Biochemist: Which surface of the target does this binder cover?

Structural biologist: The target is an OsmC family protein from an Anaerolineae bacterium, possibly just one domain of it. The binder, a nanobody, lies across several of its strands and reaches onto a neighboring helix. All structures and binding changes here are computed predictions, not laboratory measurements.

Biochemist: Here are the sequences, with the nanobody numbered sequentially instead of by an antibody scheme.

Target: MAKVSVTWQREDLLLEAENDTGNKIMLDSSASGVGKNRGARPLQLLLMGLAGCTSMDVISILKKMREPLEDFHVDVNAEQATEHPHVYTEIHVEYVITGDVKEESVQKAIRLSEERYCSANAMLRQAATITSSYRIIRPEPMPA

Starting nanobody: EVQLVESGGGLVQAGGSLRLSCVASGIDANVKHMAWYRQPPGNERDWVATIAKSFINYADSVKGRFTVSRDNAKNTLYLQMNSLEPEDTATYYCWDTRTWIWGQGTLVTVSS

Co-folded model of the target and the binder:
């Protein structure tokens, strides 16, 4: 069973979210509304969940393949419908992998995450078109 | 079933320009979500650019010199390469970011 709680901080629309092990995330509305950008907007958490979910998969898989991963991040860009309720319609996940890693390993790790392990991807792709790409940043060879 | 065919590669002098094309064909083929990659001789394949419905991202090494565009009616993706440098010598591939299908590649050689 998964449990999270969200508690109003009694100021505008500021909220505190907490999971069942005590980890907290602040939520707020955008500056164009009543918010003051003191936390993530609620819909952004869906994108952060997607990015985090697939990041943990890909990092874990590359490490199991013994690839020399030096750094990792994911950028997610999304489009929203212009009419209410402004759902995400397009989501693009760009994986940025730093290390002298094999392209085949990167492709396999991402495909395993997207097709088998990432629950957030499986859920969100039923509501939006999800696309992905990757880039590999290779360190310069060290001079002797 | 989607097939990608690149064309427009060739030999060009440093400082010159070249335009590559990538035609998508087959059932449900389109060029809405694509990328360009390149593979220099004897090296690994590198990302060049990604184009989606509403955004385009470029690798730092090509920003300001390369432009991605497309003609959806013709299912054709383009890469306009200006101010070419010898380091741009590579086999260029188009890539479908939804299906992960590669084209066959087209060779660009930039002489000094």
């Amino acid at each position: 069973m998964a449990k999270v709680s969200v508690t109003w901080q009694r100021e505008d629309l500021l909220l505190e979210a907490e999971n069942d092990t005590g980890n907290k995330i602040m939520l707020d509305s955008s500056a164009s509304g009543v918010g003051k950008n003191r936390g993530a907007r609620p819909l952004q958490l869906l994108l952060m969940g997607l990015a985090g979910c697939t990041s943990m998969d890909v990092i874990s898989i590359l490490k199991k393949m013994r690839e020399p991963l030096e750094d990792f991040h994911v950028d997610v860009n999304a489009e929203q419908a212009t009419e209410h309720p402004h759902v995400y319609t397009e989501i693009h996940v760009e994986y940025v992998i730093t290390g002298d890693v094999k392209e085949e390993s990167v492709q396999k790790a991402i495909r395993l995450s997207e097709e088998r392990y990432c629950s957030a991807n499986a859920m969100l792709r039923q509501a939006a078109t999800i696309t992905s790409s990757y880039r590999i940043i290779r360190p310069e060879p060290m001079p002797a | 079933e989607v097939q990608l065919v690149e064309s427009g590669g060739g030999l060009v002098q440093a400082g010159g320009s070249l335009r590559l094309s990538c035609v998508a064909s087959g059932i449900d083929a389109n060029v809405k979500h694509m990328a360009w990659y390149r593979q220099p001789p004897g090296n690994e394949r590198d990302w060049v650019a990604t184009i989606a419905k509403s955004f385009i991202n470029y690798a730092d090494s090509v920003k300001g010199r390369f432009t991605v565009s497309r003609d959806n009616a013709k299912n054709t993706l383009y890469l306009q390469m200006n101010s070419l440098e010898p380091e741009d010598t590579a086999t260029y591939y188009c890539w479908d970011t939804r299906t992960w299908i590669w084209g066959q590649g087209t060779l660009v050689t930039v002489s000094s």

What happens with p.Lys53Ser + p.Trp100Gly?

Structural biologist: Predicted binding is far weaker. In the parent, meaning the best design so far, CDR2 residue Lys53 rests against target Glu90. Trp100, in CDR3, lies against target Gln107, Ile110, Arg111 and Tyr134 and hydrogen-bonds to Ser132. Glycine has no side chain to fill that space, but the variant has no reliable pose, and this pair alone cannot apportion the loss.

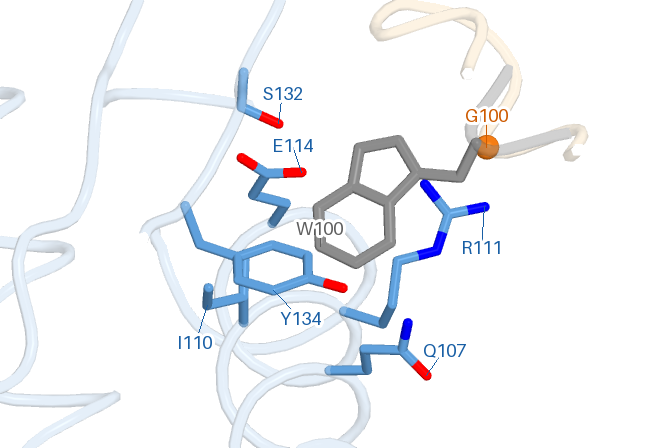
Here p.Trp100Gly is overlaid on the parent's pose near target Arg111, Ser132 and Tyr134, with the old side chain gray, the new residue orange and the target blue. These views use one predicted model apiece and draw its polar contacts as dashes; the text counts only contacts that most of the models share.

Biochemist: And p.Lys53Pro + p.Ser54Ile + p.Thr99Pro?

Structural biologist: These are predicted to impair binding severely, leaving no trustworthy pose. The parent's Ser54 hydrogen-bonds to target Glu79 through both backbone and side chain, and isoleucine lacks the hydroxyl. Binder Thr99 only grazes target Arg111, but prolines there and at 53 could distort their loops. Any of the three may be responsible.

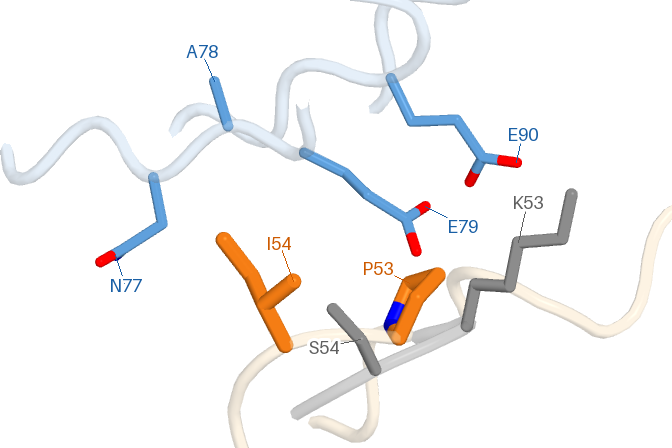
The replacements p.Ser54Ile and p.Lys53Pro are shown near target Glu79 and Glu90.

Biochemist: What about p.Thr50Lys + p.Ser54Asn?

Structural biologist: The pair is computed to be strongly unfavorable, and the binder cannot be placed with confidence. Its Thr50, in CDR2, normally sits against target His92, where a long, charged lysine may fit poorly. Asparagine can still form hydrogen bonds, though perhaps not with the geometry serine offers target Glu79.

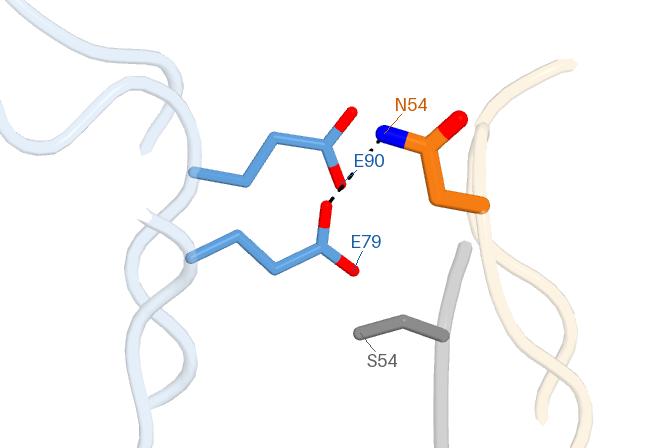
Target Glu79 and Glu90 are drawn beside p.Ser54Asn.

Biochemist: How does p.Lys53Tyr do alone?

Structural biologist: Predicted binding is much weaker. There is no dependable pose to inspect, but a bulky ring may not fit where the flexible lysine lies against target Glu90. The change also removes a positive charge near that acid.

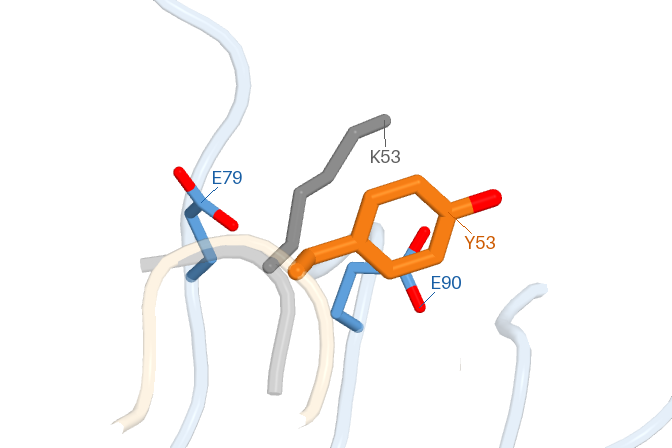
This view shows p.Lys53Tyr with target Glu79 and Glu90.

Biochemist: What follows from p.His33Tyr + p.Thr50Leu?

Structural biologist: A large impairment of binding is predicted, with no credible pose. The parent's His33, in CDR1, hydrogen-bonds to target Glu90 and touches Thr131. Both new side chains are larger, so I suspect crowding against the strands around target His92, without knowing which matters more.

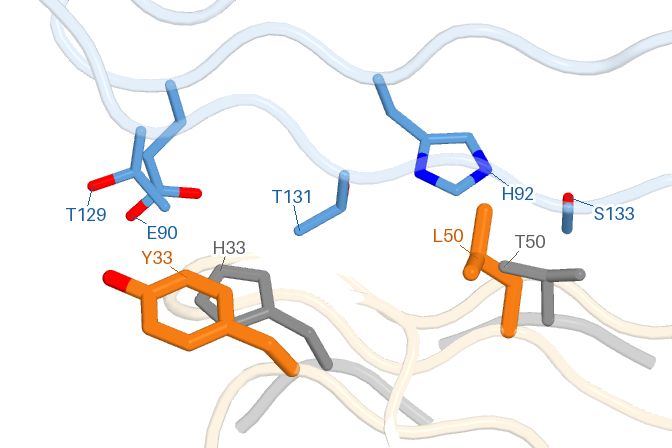
The pair p.His33Tyr + p.Thr50Leu appears with target Glu90, His92 and Thr131.

Biochemist: And p.Thr50Ser?

Structural biologist: It is computed to be unfavorable. Threonine sits snugly against target His92, whereas serine only brushes His92 and Ser133. The hydroxyl remains and the methyl is gone, which suggests that the methyl supplies useful packing.

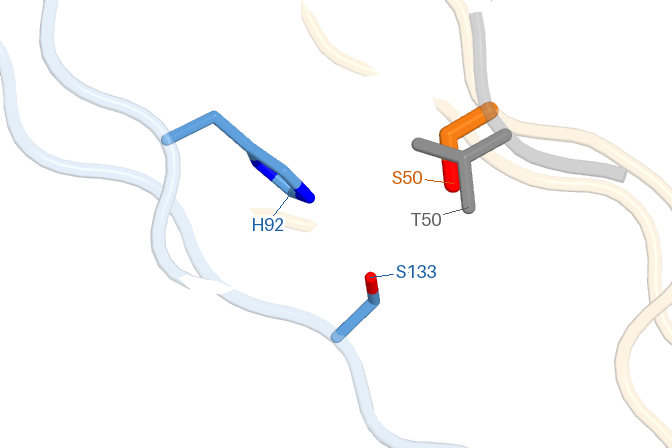
Target His92 and Ser133 are shown around p.Thr50Ser.

Biochemist: What does p.Trp100Gly do by itself?

Structural biologist: Predicted binding is far weaker, again without a reliable pose. This replacement could therefore account for the first variant's result, leaving the effect of serine at 53 unknown. Presumably the binder needs a substantial side chain here to span the gap between the target's helix and strand.

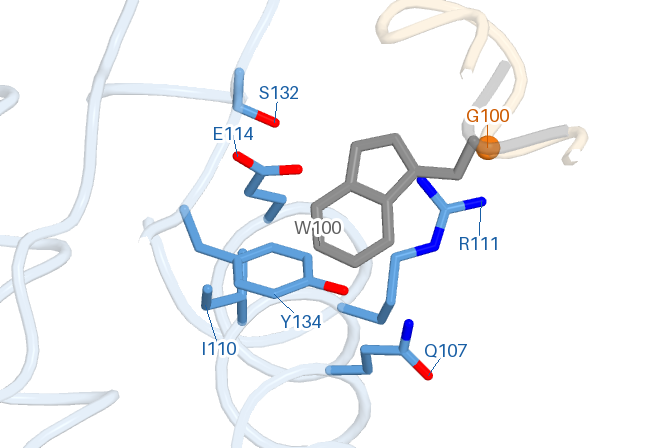
The single replacement p.Trp100Gly is superimposed on the parent's pose beside target Gln107, Ile110, Arg111 and Tyr134.

Biochemist: How about p.Thr50Val + p.Lys53Gly + p.Arg98Tyr?

Structural biologist: Together they are predicted to improve binding, and this variant becomes the parent. Val50 keeps threonine's branched shape and its contact with target His92. Gly53 barely reaches target Glu79 and Glu90, while Tyr98 in CDR3 covers target Thr129 as well as Thr131, which arginine already touched.

Nearby, binder Ala52 now meets target His92, and binder Phe55 and Asn57 engage target Glu94, the latter by a hydrogen bond. Binder Ser54 loses its packing against target Glu79 but keeps its hydrogen bonds. Glycine may let CDR2 settle differently, though no replacement can be credited individually. Evidently lysine at 53 is not indispensable.

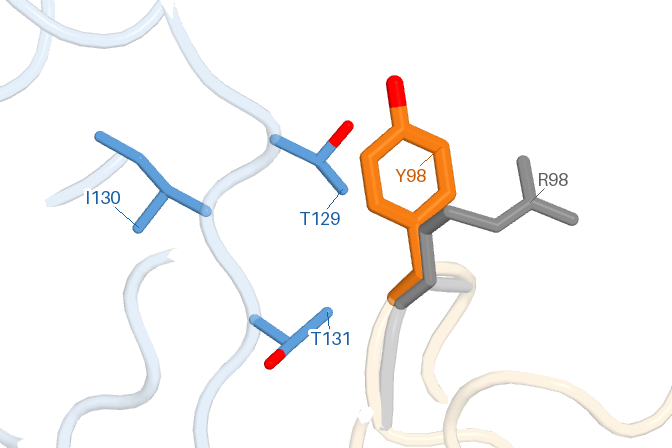
The replacement p.Arg98Tyr is shown with target Thr129, Ile130 and Thr131.

Biochemist: On that parent, what comes of p.Ser54His + p.Phe55Met + p.Thr97Ser?

Structural biologist: They are computed to be highly unfavorable. His54 still hydrogen-bonds to target Glu79. Met55 stays by target Asn77 but gives up the phenylalanine's contacts with His92 and Glu94, lying toward Ala78, Glu79 and Glu90 instead. In CDR3, Ser97 loses threonine's packing on target His92 and its backbone hydrogen bond with Ser132. Binder His33 also stops packing against target Glu90. My inference is that the new contacts cannot make up for a loosened hold around His92.

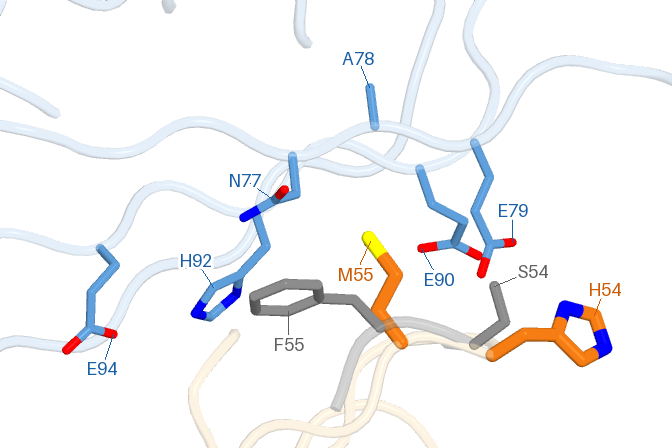
Here p.Phe55Met and p.Ser54His appear among target Asn77, Glu79, His92 and Glu94.

Biochemist: And p.Trp95Tyr?

Structural biologist: Predicted binding is stronger, so it is carried forward. Trp95, in CDR3, lies along target Ser132, Ser133 and Tyr134, while the smaller tyrosine only skims Ser132 and Tyr134. Binder Thr97 gains packing against target Ser132. Binder Trp100 leaves target Gln107 and Ile110, loses its hydrogen bond to Ser132, and meets Glu114 and Glu115. Position 95's own contacts don't explain the gain, which may come from CDR3 reseating.

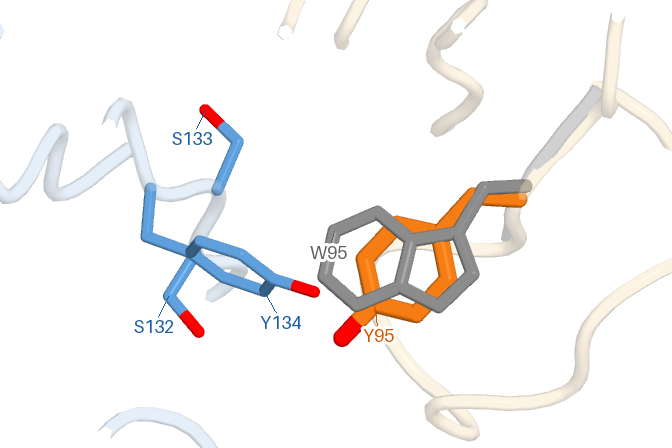
Target Ser132, Ser133 and Tyr134 are drawn alongside p.Trp95Tyr.

Biochemist: What is the result of p.Tyr98Leu + p.Trp100Tyr?

Structural biologist: The pair is predicted to improve binding and gives the new parent. Leu98 covers target Thr129 and Thr131 just as tyrosine did. Tyr100 preserves tryptophan's packing against target Arg111 and Glu115 and adds a hydrogen bond to Glu114. A phenolic hydroxyl suits a carboxylate, making this a plausible source of the gain, although both replacements arrive together.

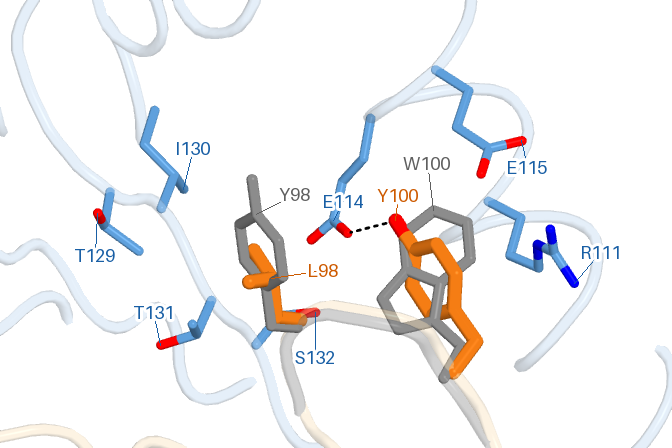
The replacements p.Trp100Tyr and p.Tyr98Leu are shown with target Arg111, Glu114, Glu115, Thr129 and Thr131.

Biochemist: How does p.Phe55Leu fare?

Structural biologist: It leaves predicted binding weaker. Leucine still touches target Asn77 and His92 but no longer reaches Glu94. The broad, flat ring seems to cover this patch of strands better than a shorter, branched side chain.

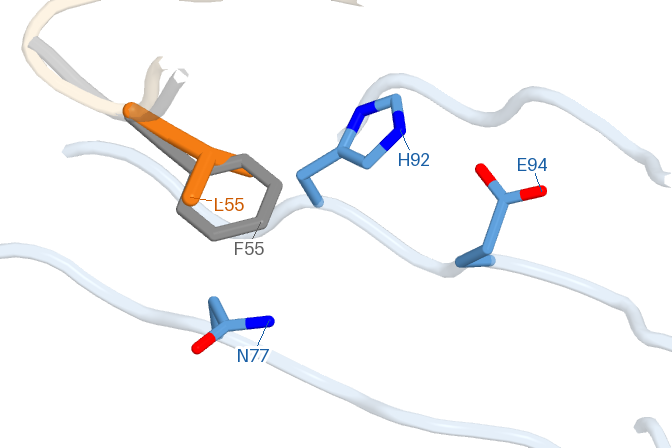
This close-up shows p.Phe55Leu with target Asn77, His92 and Glu94.

Biochemist: And p.Tyr100Phe?

Structural biologist: That is predicted to impair binding. The ring stays against target Arg111, but the hydrogen bond to Glu114 and the contact with Glu115 disappear. Since only the hydroxyl is removed, this supports the idea that it secures the ring on this charged helix.

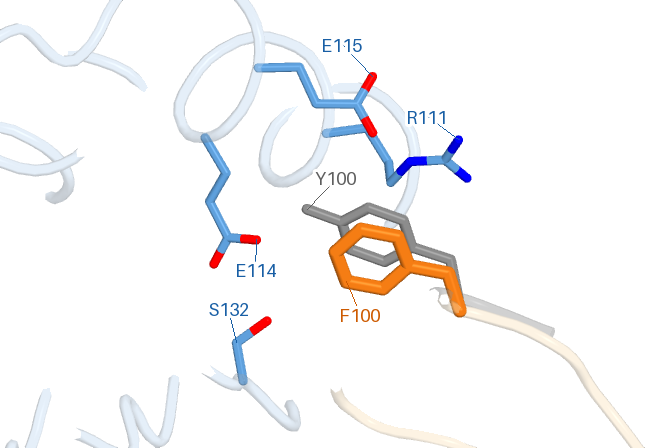
Target Arg111, Glu114 and Glu115 are displayed around p.Tyr100Phe.

Biochemist: What about p.Phe55Leu + p.Thr97Leu + p.Tyr100Gln?

Structural biologist: Predicted binding is much weaker. Leu55 now touches target Asn77 and Ala78, losing both His92 and Glu94. Leu97 contacts target His92 and Thr131 but lacks threonine's backbone hydrogen bond with Ser132. Gln100 hydrogen-bonds to target Arg111 in place of tyrosine's ring packing and bond to Glu114. The drop exceeds that for p.Phe55Leu alone, so the other replacements probably contribute, in unknown shares.

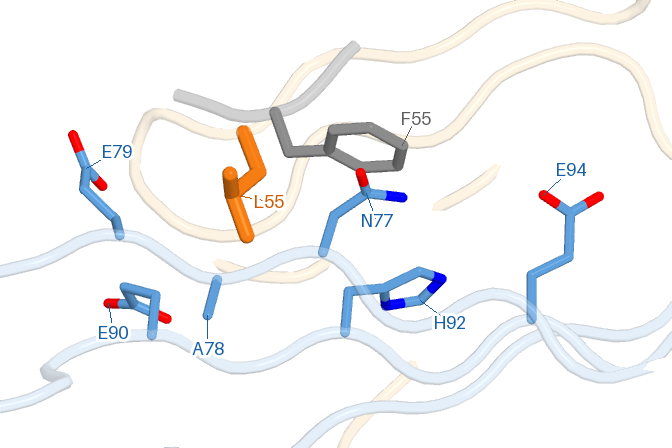
The replacement p.Phe55Leu is pictured near target Asn77, Ala78, His92 and Glu94.

Biochemist: And p.Leu98Ser?

Structural biologist: Predicted binding is essentially unchanged, and the parent stays. Serine gives up leucine's packing on target Thr129 and scarcely touches Thr131, so those contacts apparently add little.

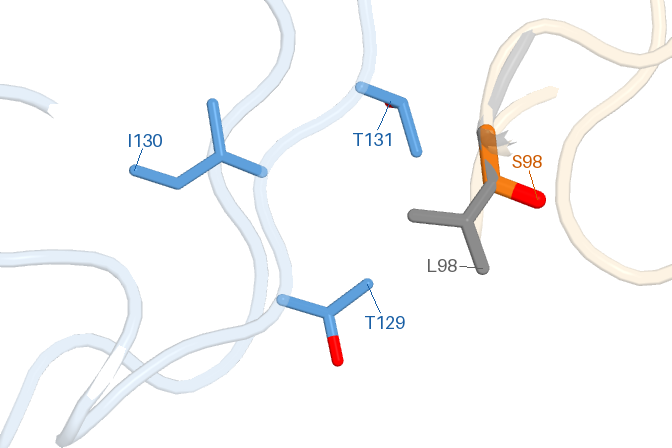
Target Thr129, Ile130 and Thr131 accompany p.Leu98Ser.

Biochemist: Which design comes out best overall?

Structural biologist: The one carrying p.Thr50Val + p.Lys53Gly + p.Trp95Tyr + p.Arg98Leu + p.Trp100Tyr relative to the start. Its predicted binding is far stronger, and its interface is modelled with confidence.

Final nanobody: EVQLVESGGGLVQAGGSLRLSCVASGIDANVKHMAWYRQPPGNERDWVAVIAGSFINYADSVKGRFTVSRDNAKNTLYLQMNSLEPEDTATYYCYDTLTYIWGQGTLVTVSS

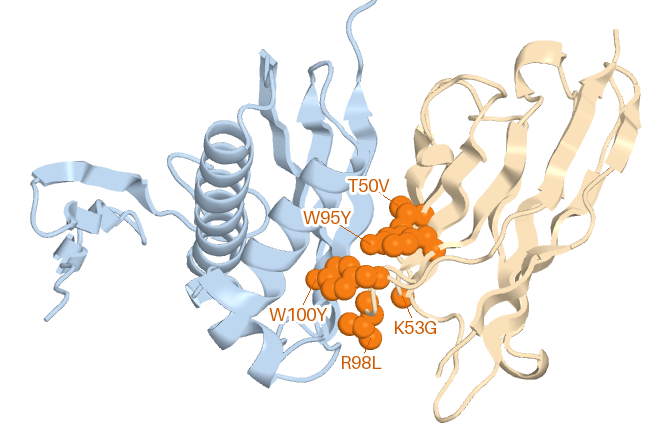
The whole final complex is shown with the target pale blue, the binder pale orange and the side chains that differ from the start as orange spheres.

Biochemist: So what does this target want from a binder?

Structural biologist: The predictions favor close packing around target His92, with a small branched residue such as valine at binder position 50, phenylalanine at 55, and Thr97, whose backbone bonds to target Ser132. On the helix they favor tyrosine at 100, its ring against target Arg111 and its hydroxyl toward Glu114. Tyrosine is preferred to tryptophan at 95, glycine suits 53 in the combination tried, and 98 is tolerant.

The best model also holds hydrogen bonds from binder His33, Ser54 and Asn57 to target Glu90, Glu79 and Glu94, respectively. In the framework, Glu44 and Arg45 form salt bridges with target Arg138 and Glu103, Tyr37 and Trp102 meet target Tyr134, and Trp47 meets target Arg135, though none of these framework residues is varied.

The predictions argue against serine at 50, tyrosine at 53, leucine at 55, and glycine or phenylalanine at 100. Larger residues at 33, 50 and 54, loop prolines and changes to Thr97 also look risky, but that evidence comes only from combined replacements.